Designing a minibinder for a Flavobacteriales ribonuclease inhibitor

This site on a Flavobacteriales ribonuclease inhibitor poses a problem of mixed chemistry: nonpolar side chains lie among lysines and an arginine on a mostly helical surface. A binder has to cover the oily parts while accommodating the positive charges beside them. All structures and binding effects here are computed, and none is an experimental measurement.

The target sequence, possibly one domain of the protein: MSIKTIIIDGKNFSTLKTFYEEIDRVLTKDLDWKTGHNLDALNDIFRGGFGVTEYKEPIILIWKNISKSKNDLGIKATQRFYKIKICTDKYNISNVKHWKVKLKELFHKNGKTLFSIIVEIIKENEHIEFKFEN

The starting binder, 69 residues long: SELLEMGIEYGAVGPDDEDDKEAVKNKLRAMSLEALKEKSREYVDDQFDVGHIDDEQAAELKKRLAEIN

Computed backbone of the complex, before any changes:
């Protein structure tokens, strides 16, 4: 059985929104339902069982132009992500405290960026042979 | 308007203690209408960038924002 190669190209996206759109294009096209645009759904997509891959199917995943993506999904994008979470969840005290901790970590330069979080999700899916290119 | 209020809420978010948030919001409310519109445009753009709203929703919100006098 040949191993599929899936390419995520940093040239095709510049924001978290357009990153999810790239994922839709390469991994979950032709579904008769929509996956969520969030990090939990992203992990489910990489696990497979719908879209273009079977459940835990071994694949090669190549992230092209990864330096651009590291910038685009870097500290500023991650700060905006947590600020929006704080506003959205403003009546949930527990969630707001959690998002504020994450935002504070970024201002002190010891927090994880969206890029780093997404790379960790990919690497937690051990059936994926992850490769990156500039 | 609600859109300007959401711009103020968003502009007041930071890593600082929750107790200081109302003071920041009061300073933001004292800004000119054009400065408040700029903050609200930033909020709309960031909502779009994280995928909470689509192109049509962002354009409609910006149109409503431009119509405030």
């Amino acid at each position: 059985m040949s191993i599929k190669t899936i390419i995520i190209d940093g040239k095709n996206f510049s924001t978290l929104k357009t990153f999810y759109e790239e994922i839709d294009r390469v991994l979950t096209k032709d579904l008769d339902w929509k996956t969520g645009h969030n990090l939990d759904a992203l992990n489910d997509i990489f696990r497979g069982g719908f879209g273009v891959t079977e459940y835990k199917e071994p694949i090669i995943l190549i992230w092209k132009n990864i330096s651009k993506s590291k910038n685009d999904l870097g500290i500023k994008a991650t700060q905006r992500f947590y600020k929006i979470k704080i506003c959205t969840d403003k009546y949930n005290i527990s969630n707001v405290k959690h998002w504020k901790v994450k935002l504070k970590e970024l201002f002190h330069k010891n927090g994880k960026t969206l890029f780093s979080i997404i790379v960790e999700i990919i690497k937690e899916n051990e059936h994926i042979e992850f490769k990156f290119e500039n | 308007s609600e859109l300007l209020e959401m711009g103020i809420e968003y502009g007041a978010v930071g890593p600082d203690d929750e107790d200081d948030k109302e003071a920041v919001k009061n300073k933001l409310r004292a800004m000119s209408l054009e400065a408040l519109k700029e903050k609200s445009r930033e909020y709309v753009d960031d909502q779009f960038d994280v995928g909470h709203i689509d192109d049509e929703q962002a354009a409609e919100l910006k149109k409503r924002l431009a119509e405030i006098n």

Every change is made in the binder. Each variant is compared with the baseline, the best design up to that point, which is at first the starting binder.

1. What does E9R+Y43W do? Result: The pair is expected to reduce affinity. In the baseline, E9 in helix 1 only grazes the target's C87, while Y43 in helix 3 rests against the target's I84. The variant cannot be placed reliably on the target, so its contacts are unknown and neither change can be singled out.

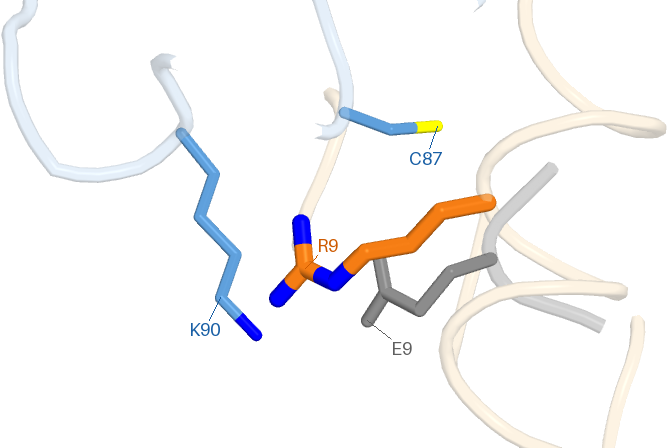
E9R near the target's C87 and K90, with the old side chain gray, the new one orange and target residues blue. In every panel, a dashed line is a polar contact in that particular model; the text follows the consensus of the predictions, so the two can differ.

2. How does Q47E+G51A fare? Result: Affinity is expected to fall, and the modelled complex is uncertain. Q47 in helix 3 lies against the target's I84, and loop residue G51 brushes the target's K17. A charge beside isoleucine may be costly, as may losing glycine's backbone freedom.

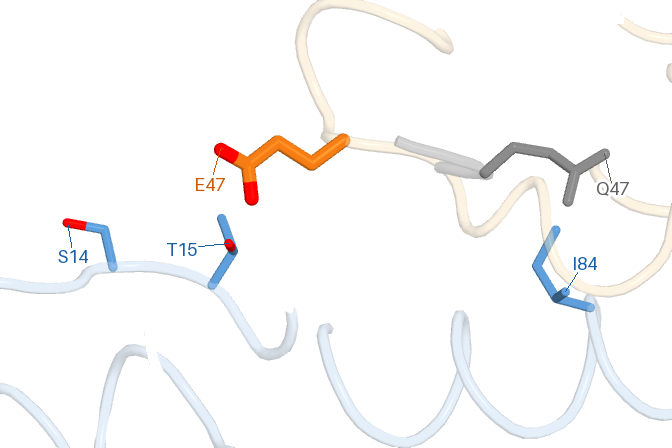
Q47E, laid onto the baseline pose, with the target's S14, T15 and I84.

3. What follows from P15L? Result: This change is expected to reduce affinity. The loop proline sits against the target's K104 and F107; with leucine, no trustworthy arrangement emerges. Both are nonpolar, so the ring's shape or its restraint of the backbone may be what matters.

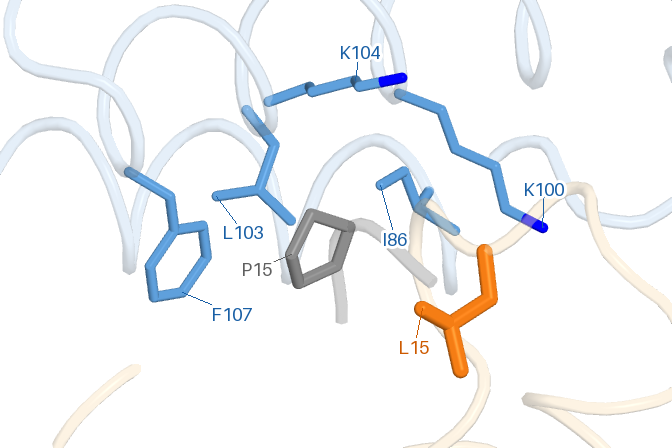
P15L, laid onto the baseline pose, with the target's I86, K100, L103, K104 and F107.

4. What about Y10D+G51Y? Result: A reduction in affinity is expected. Y10 in helix 1 covers the target's K83, I84 and C87, which a short, charged aspartate would probably do poorly. Tyrosine also adds bulk at 51, near the target's K17. With the variant's placement in doubt, either could be responsible.

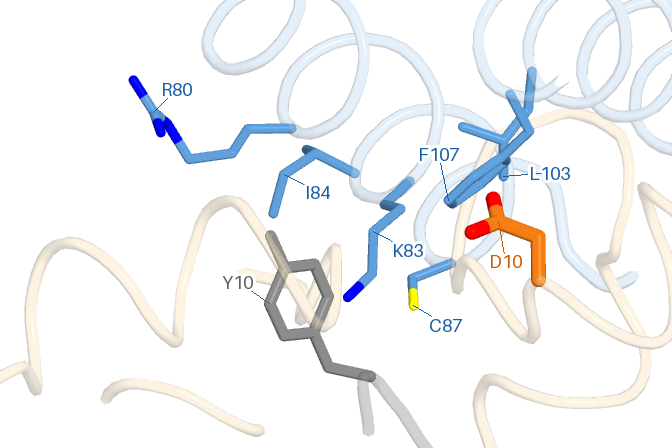
Y10D, laid onto the baseline pose, with the target's R80, K83, I84, C87, L103 and F107.

5. What is the effect of D49R? Result: Arginine is expected to reduce affinity and leaves the binding geometry unresolved. D49 in helix 3 touches the target's T15 and shares a backbone hydrogen bond with the target's K17. Reversing its charge plausibly brings repulsion from this basic surface.

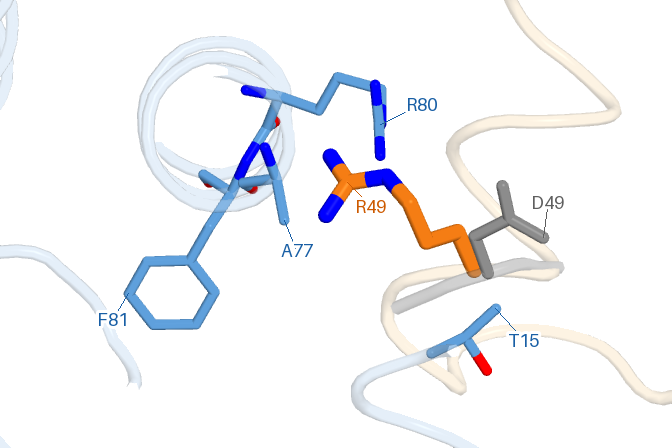
D49R, laid onto the baseline pose, with the target's T15, A77, R80 and F81.

6. How does V13I+D46F compare? Result: Together they are expected to lower affinity. Loop residue V13 nestles against the target's K83 and I86. D46 in helix 3 contacts the target's I84 and forms a salt bridge with its R80. Phenylalanine cannot make that bridge, and isoleucine may crowd the loop, but no dependable structure separates these possibilities.

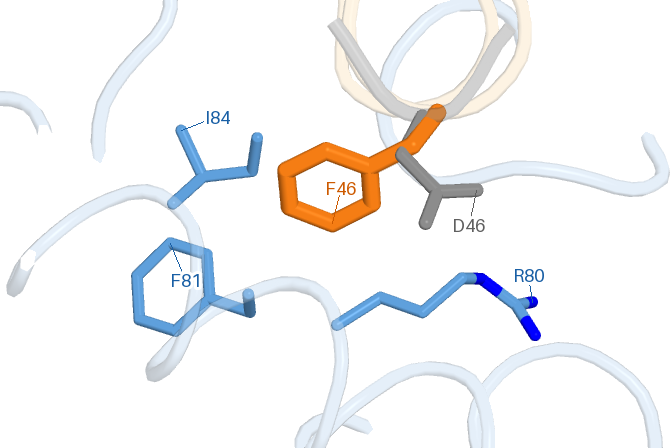
D46F, laid onto the baseline pose, with the target's R80, F81 and I84.

7. What happens with Y10E+P15A? Result: Affinity is expected to drop, with no clear docking position. The changes remove the ring covering the target's K83, I84 and C87, and the ring meeting its K104 and F107. Glutamate's negative charge seems insufficient to offset the combined loss.

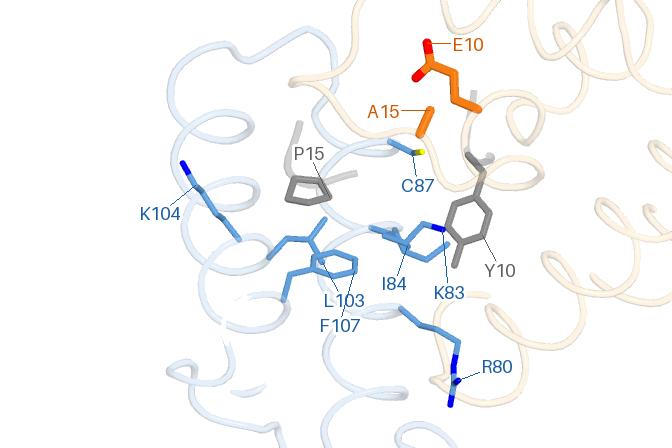
Y10E+P15A, laid onto the baseline pose, with the target's R80, K83, I84, C87, L103, K104 and F107.

8. What comes of D46E+F48Y? Result: The combination is expected to reduce affinity. It lengthens the acid paired with the target's R80 and adds a hydroxyl to the helix 3 ring leaning on the target's K17. Both changes are chemically modest, yet the complex becomes too uncertain to interpret. The starting binder is still the baseline.

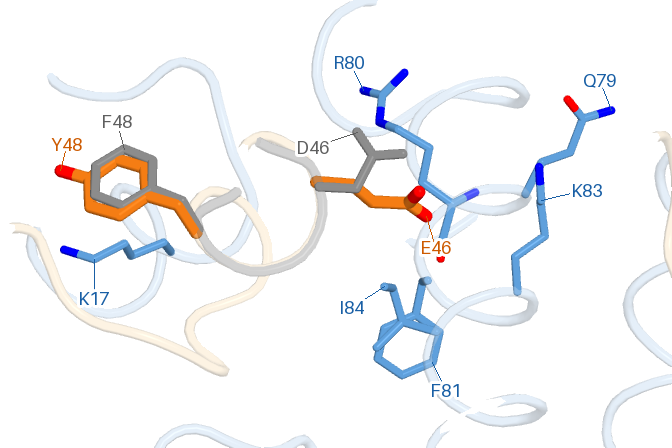
D46E+F48Y, laid onto the baseline pose, with the target's K17, Q79, R80, F81, K83 and I84.

9. What does S40T+F48L do? Result: The pair is expected to enhance affinity and becomes the baseline. Position 40 in helix 3 makes no lasting target contact as either residue, while L48 takes over the contact with the target's K17. New salt bridges join binder D49 to target R80 and binder D55 to target K17. The smaller leucine may let these charges approach, although threonine could contribute indirectly.

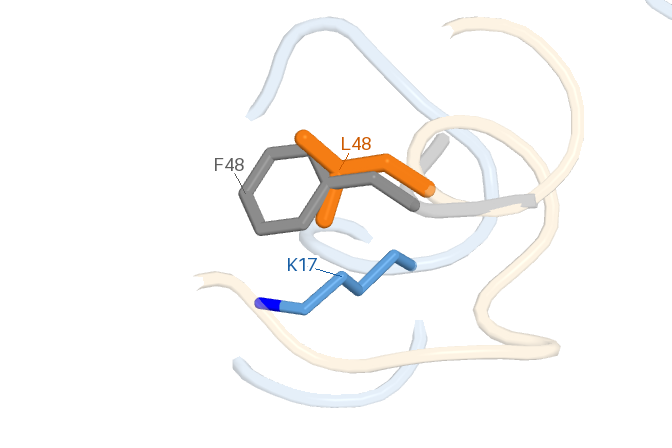
F48L beside the target's K17.

10. How does G14L fare? Result: An enhancement in affinity is expected, so L14 is carried forward. Like glycine, leucine at this loop position only skims the target's K100 and L103. The contacts do not explain the gain; a less flexible loop is one possibility.

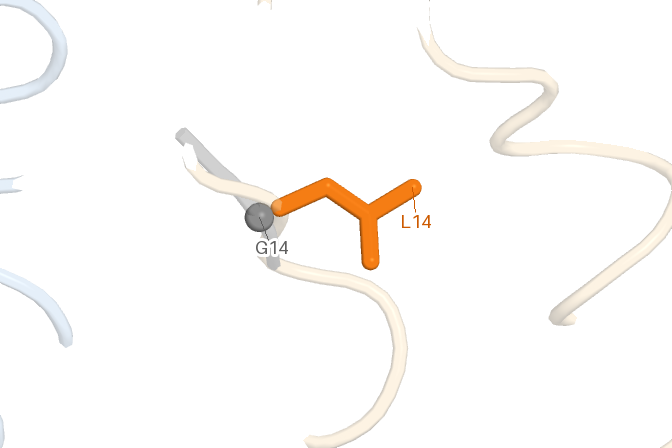
G14L, with no target residue close enough to be drawn.

11. What about L48I? Result: Isoleucine is expected to reduce affinity sharply, and L48 stays. Leucine rests on the target's K17, whereas the variant finds no convincing fit. Isoleucine is the same size but branches next to the backbone, which may suit the helix or this contact less well.

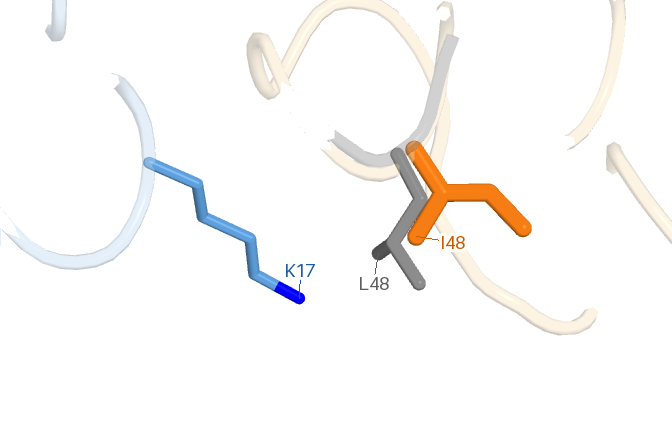
L48I beside the target's K17.

12. What follows from Q47M? Result: Methionine is expected to enhance affinity and joins the baseline. Both side chains lie against the target's I84. A flexible, nonpolar chain probably matches isoleucine better than a polar amide does, a reading consistent with the glutamate in variant 2.

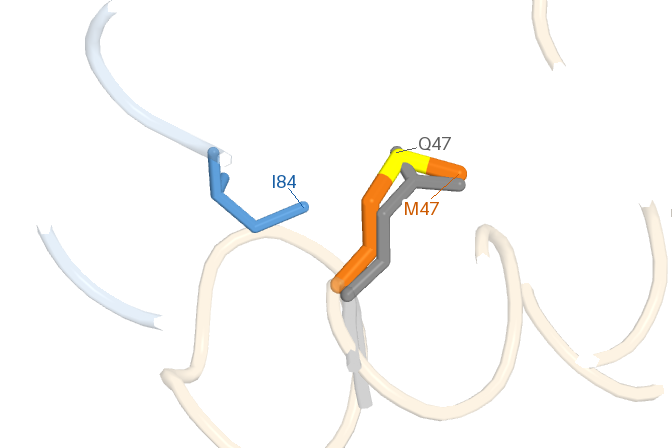
Q47M beside the target's I84.

13. What does E9R do alone? Result: It is expected to reduce affinity, so E9 remains. The faint contact with the target's C87 disappears, although binder D17 gains a backbone hydrogen bond to the target's K100. Replacing an acid with a base may be unfavorable near so many target lysines.

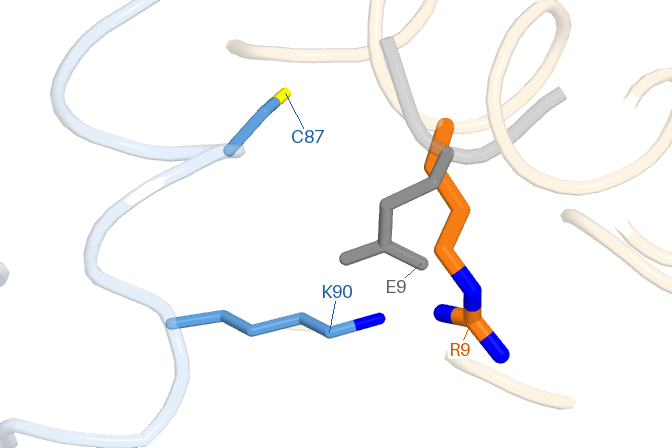
E9R with the target's C87 and K90.

14. How does Y10F compare? Result: Affinity is expected to decline, and tyrosine is retained. Phenylalanine meets the same target residues, K83, I84 and C87, so the contacts offer no explanation. The hydroxyl appears to contribute something beyond the ring itself.

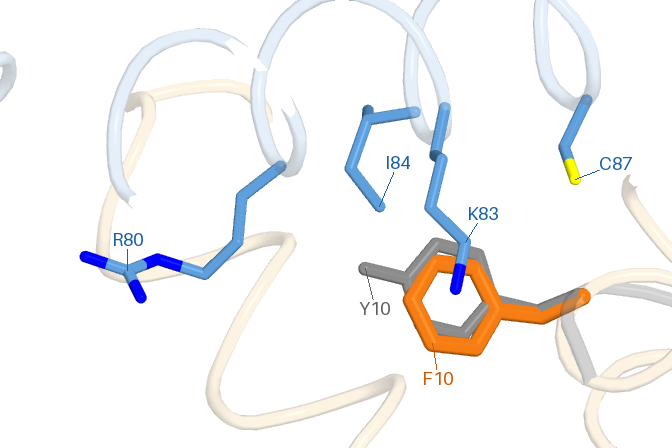
Y10F with the target's R80, K83, I84 and C87.

15. What is the effect of D46E alone? Result: A large reduction in affinity is expected, and D46 stays. Glutamate still touches the target's R80 and I84 and keeps the salt bridge to R80, so no lost contact accounts for this. The extra methylene may strain the fit, showing why a bridge's presence alone is a poor guide.

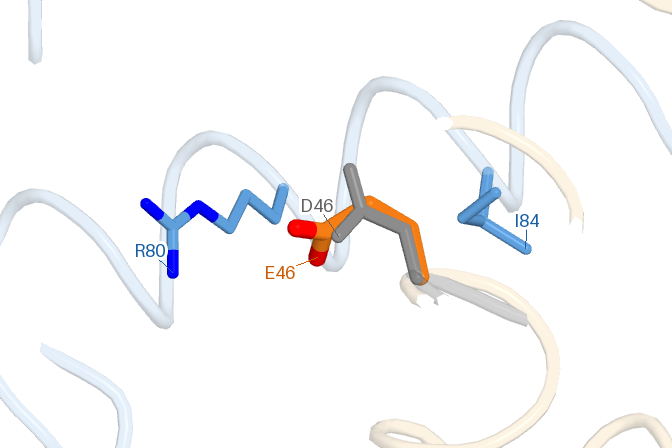
D46E with the target's R80 and I84.

16. What happens with Y43F+V50K? Result: The pair is expected to reduce affinity greatly and is not kept. In the baseline, Y43 contacts the target's I84, and V50, also in helix 3, fits against the target's R80, F81 and I84. The binder now adopts another orientation in which neither position holds a contact. Lysine seems ill suited to a nonpolar patch edged by arginine, but the lost hydroxyl may matter too.

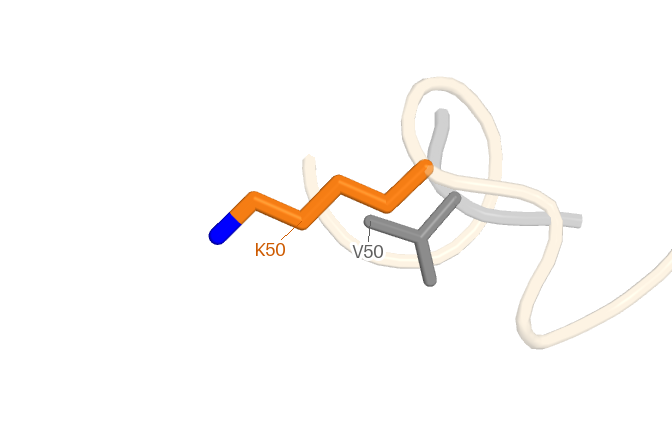
V50K, with the old binder laid onto the new pose and no target residue close enough to be drawn.

17. What comes of V13G? Result: Glycine is expected to reduce affinity substantially and is not adopted. Valine's contacts with the target's K83 and I86 vanish. Binder P15 leaves the target's F107, and binder D46 loses its bridge to the target's R80. Binder L14 now rests on target L103 and P15 gains a backbone hydrogen bond to target K100, apparently without compensating. Valine may anchor the whole loop.

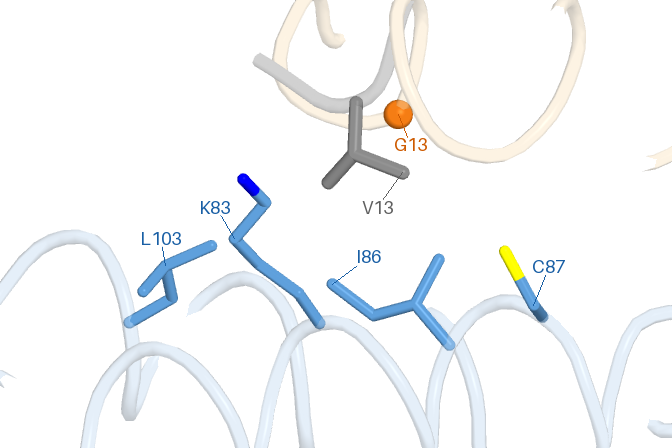
V13G with the target's K83, I86, C87 and L103.

The best design overall is variant 12, carrying G14L+S40T+Q47M+F48L. Its complex is modelled with confidence, and it is expected to have much higher affinity than the starting binder.

Its sequence: SELLEMGIEYGAVLPDDEDDKEAVKNKLRAMSLEALKEKTREYVDDMLDVGHIDDEQAAELKKRLAEIN

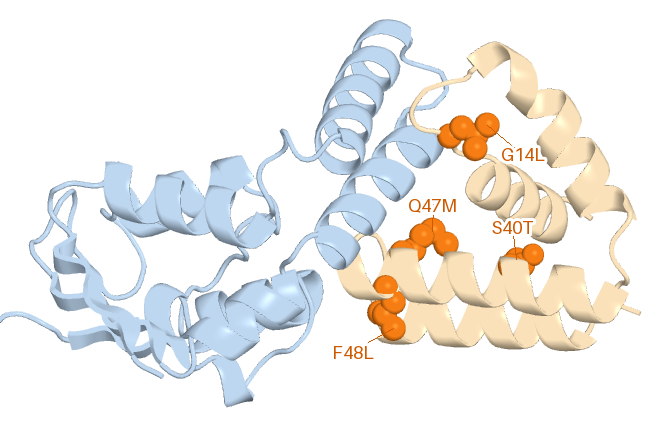
The final complex, with the target pale blue, the binder pale orange and side chains that differ from the start as orange spheres.

What does this target want from a binder? The predictions favor close coverage of the target's I84, which binder Y10, Y43, D46, M47, V50 and H52 surround. Tyrosine is preferred to phenylalanine at 10 and methionine to glutamine at 47, while V50 extends the nonpolar contact to the target's F81. In the binder's loop, they favor valine at 13 against target K83 and I86, proline at 15 against target L103 and F107, and leucine at 14 despite its minimal contact. Leucine is also favored at 48, beside the target's K17.

Around this core, the predictions favor acids facing the target's bases: binder D46 with R80, E18 with K100 and D55 with K17. Binder D49 holds the target's L16 and K17 through backbone hydrogen bonds, though its bridge to R80 is absent from the final model. The predictions argue against arginine at binder positions 9 and 49, glycine at 13, leucine at 15 and, from a paired change only, lysine at 50. Shape seems to count as much as chemical class, since even D46E and L48I carry large predicted losses.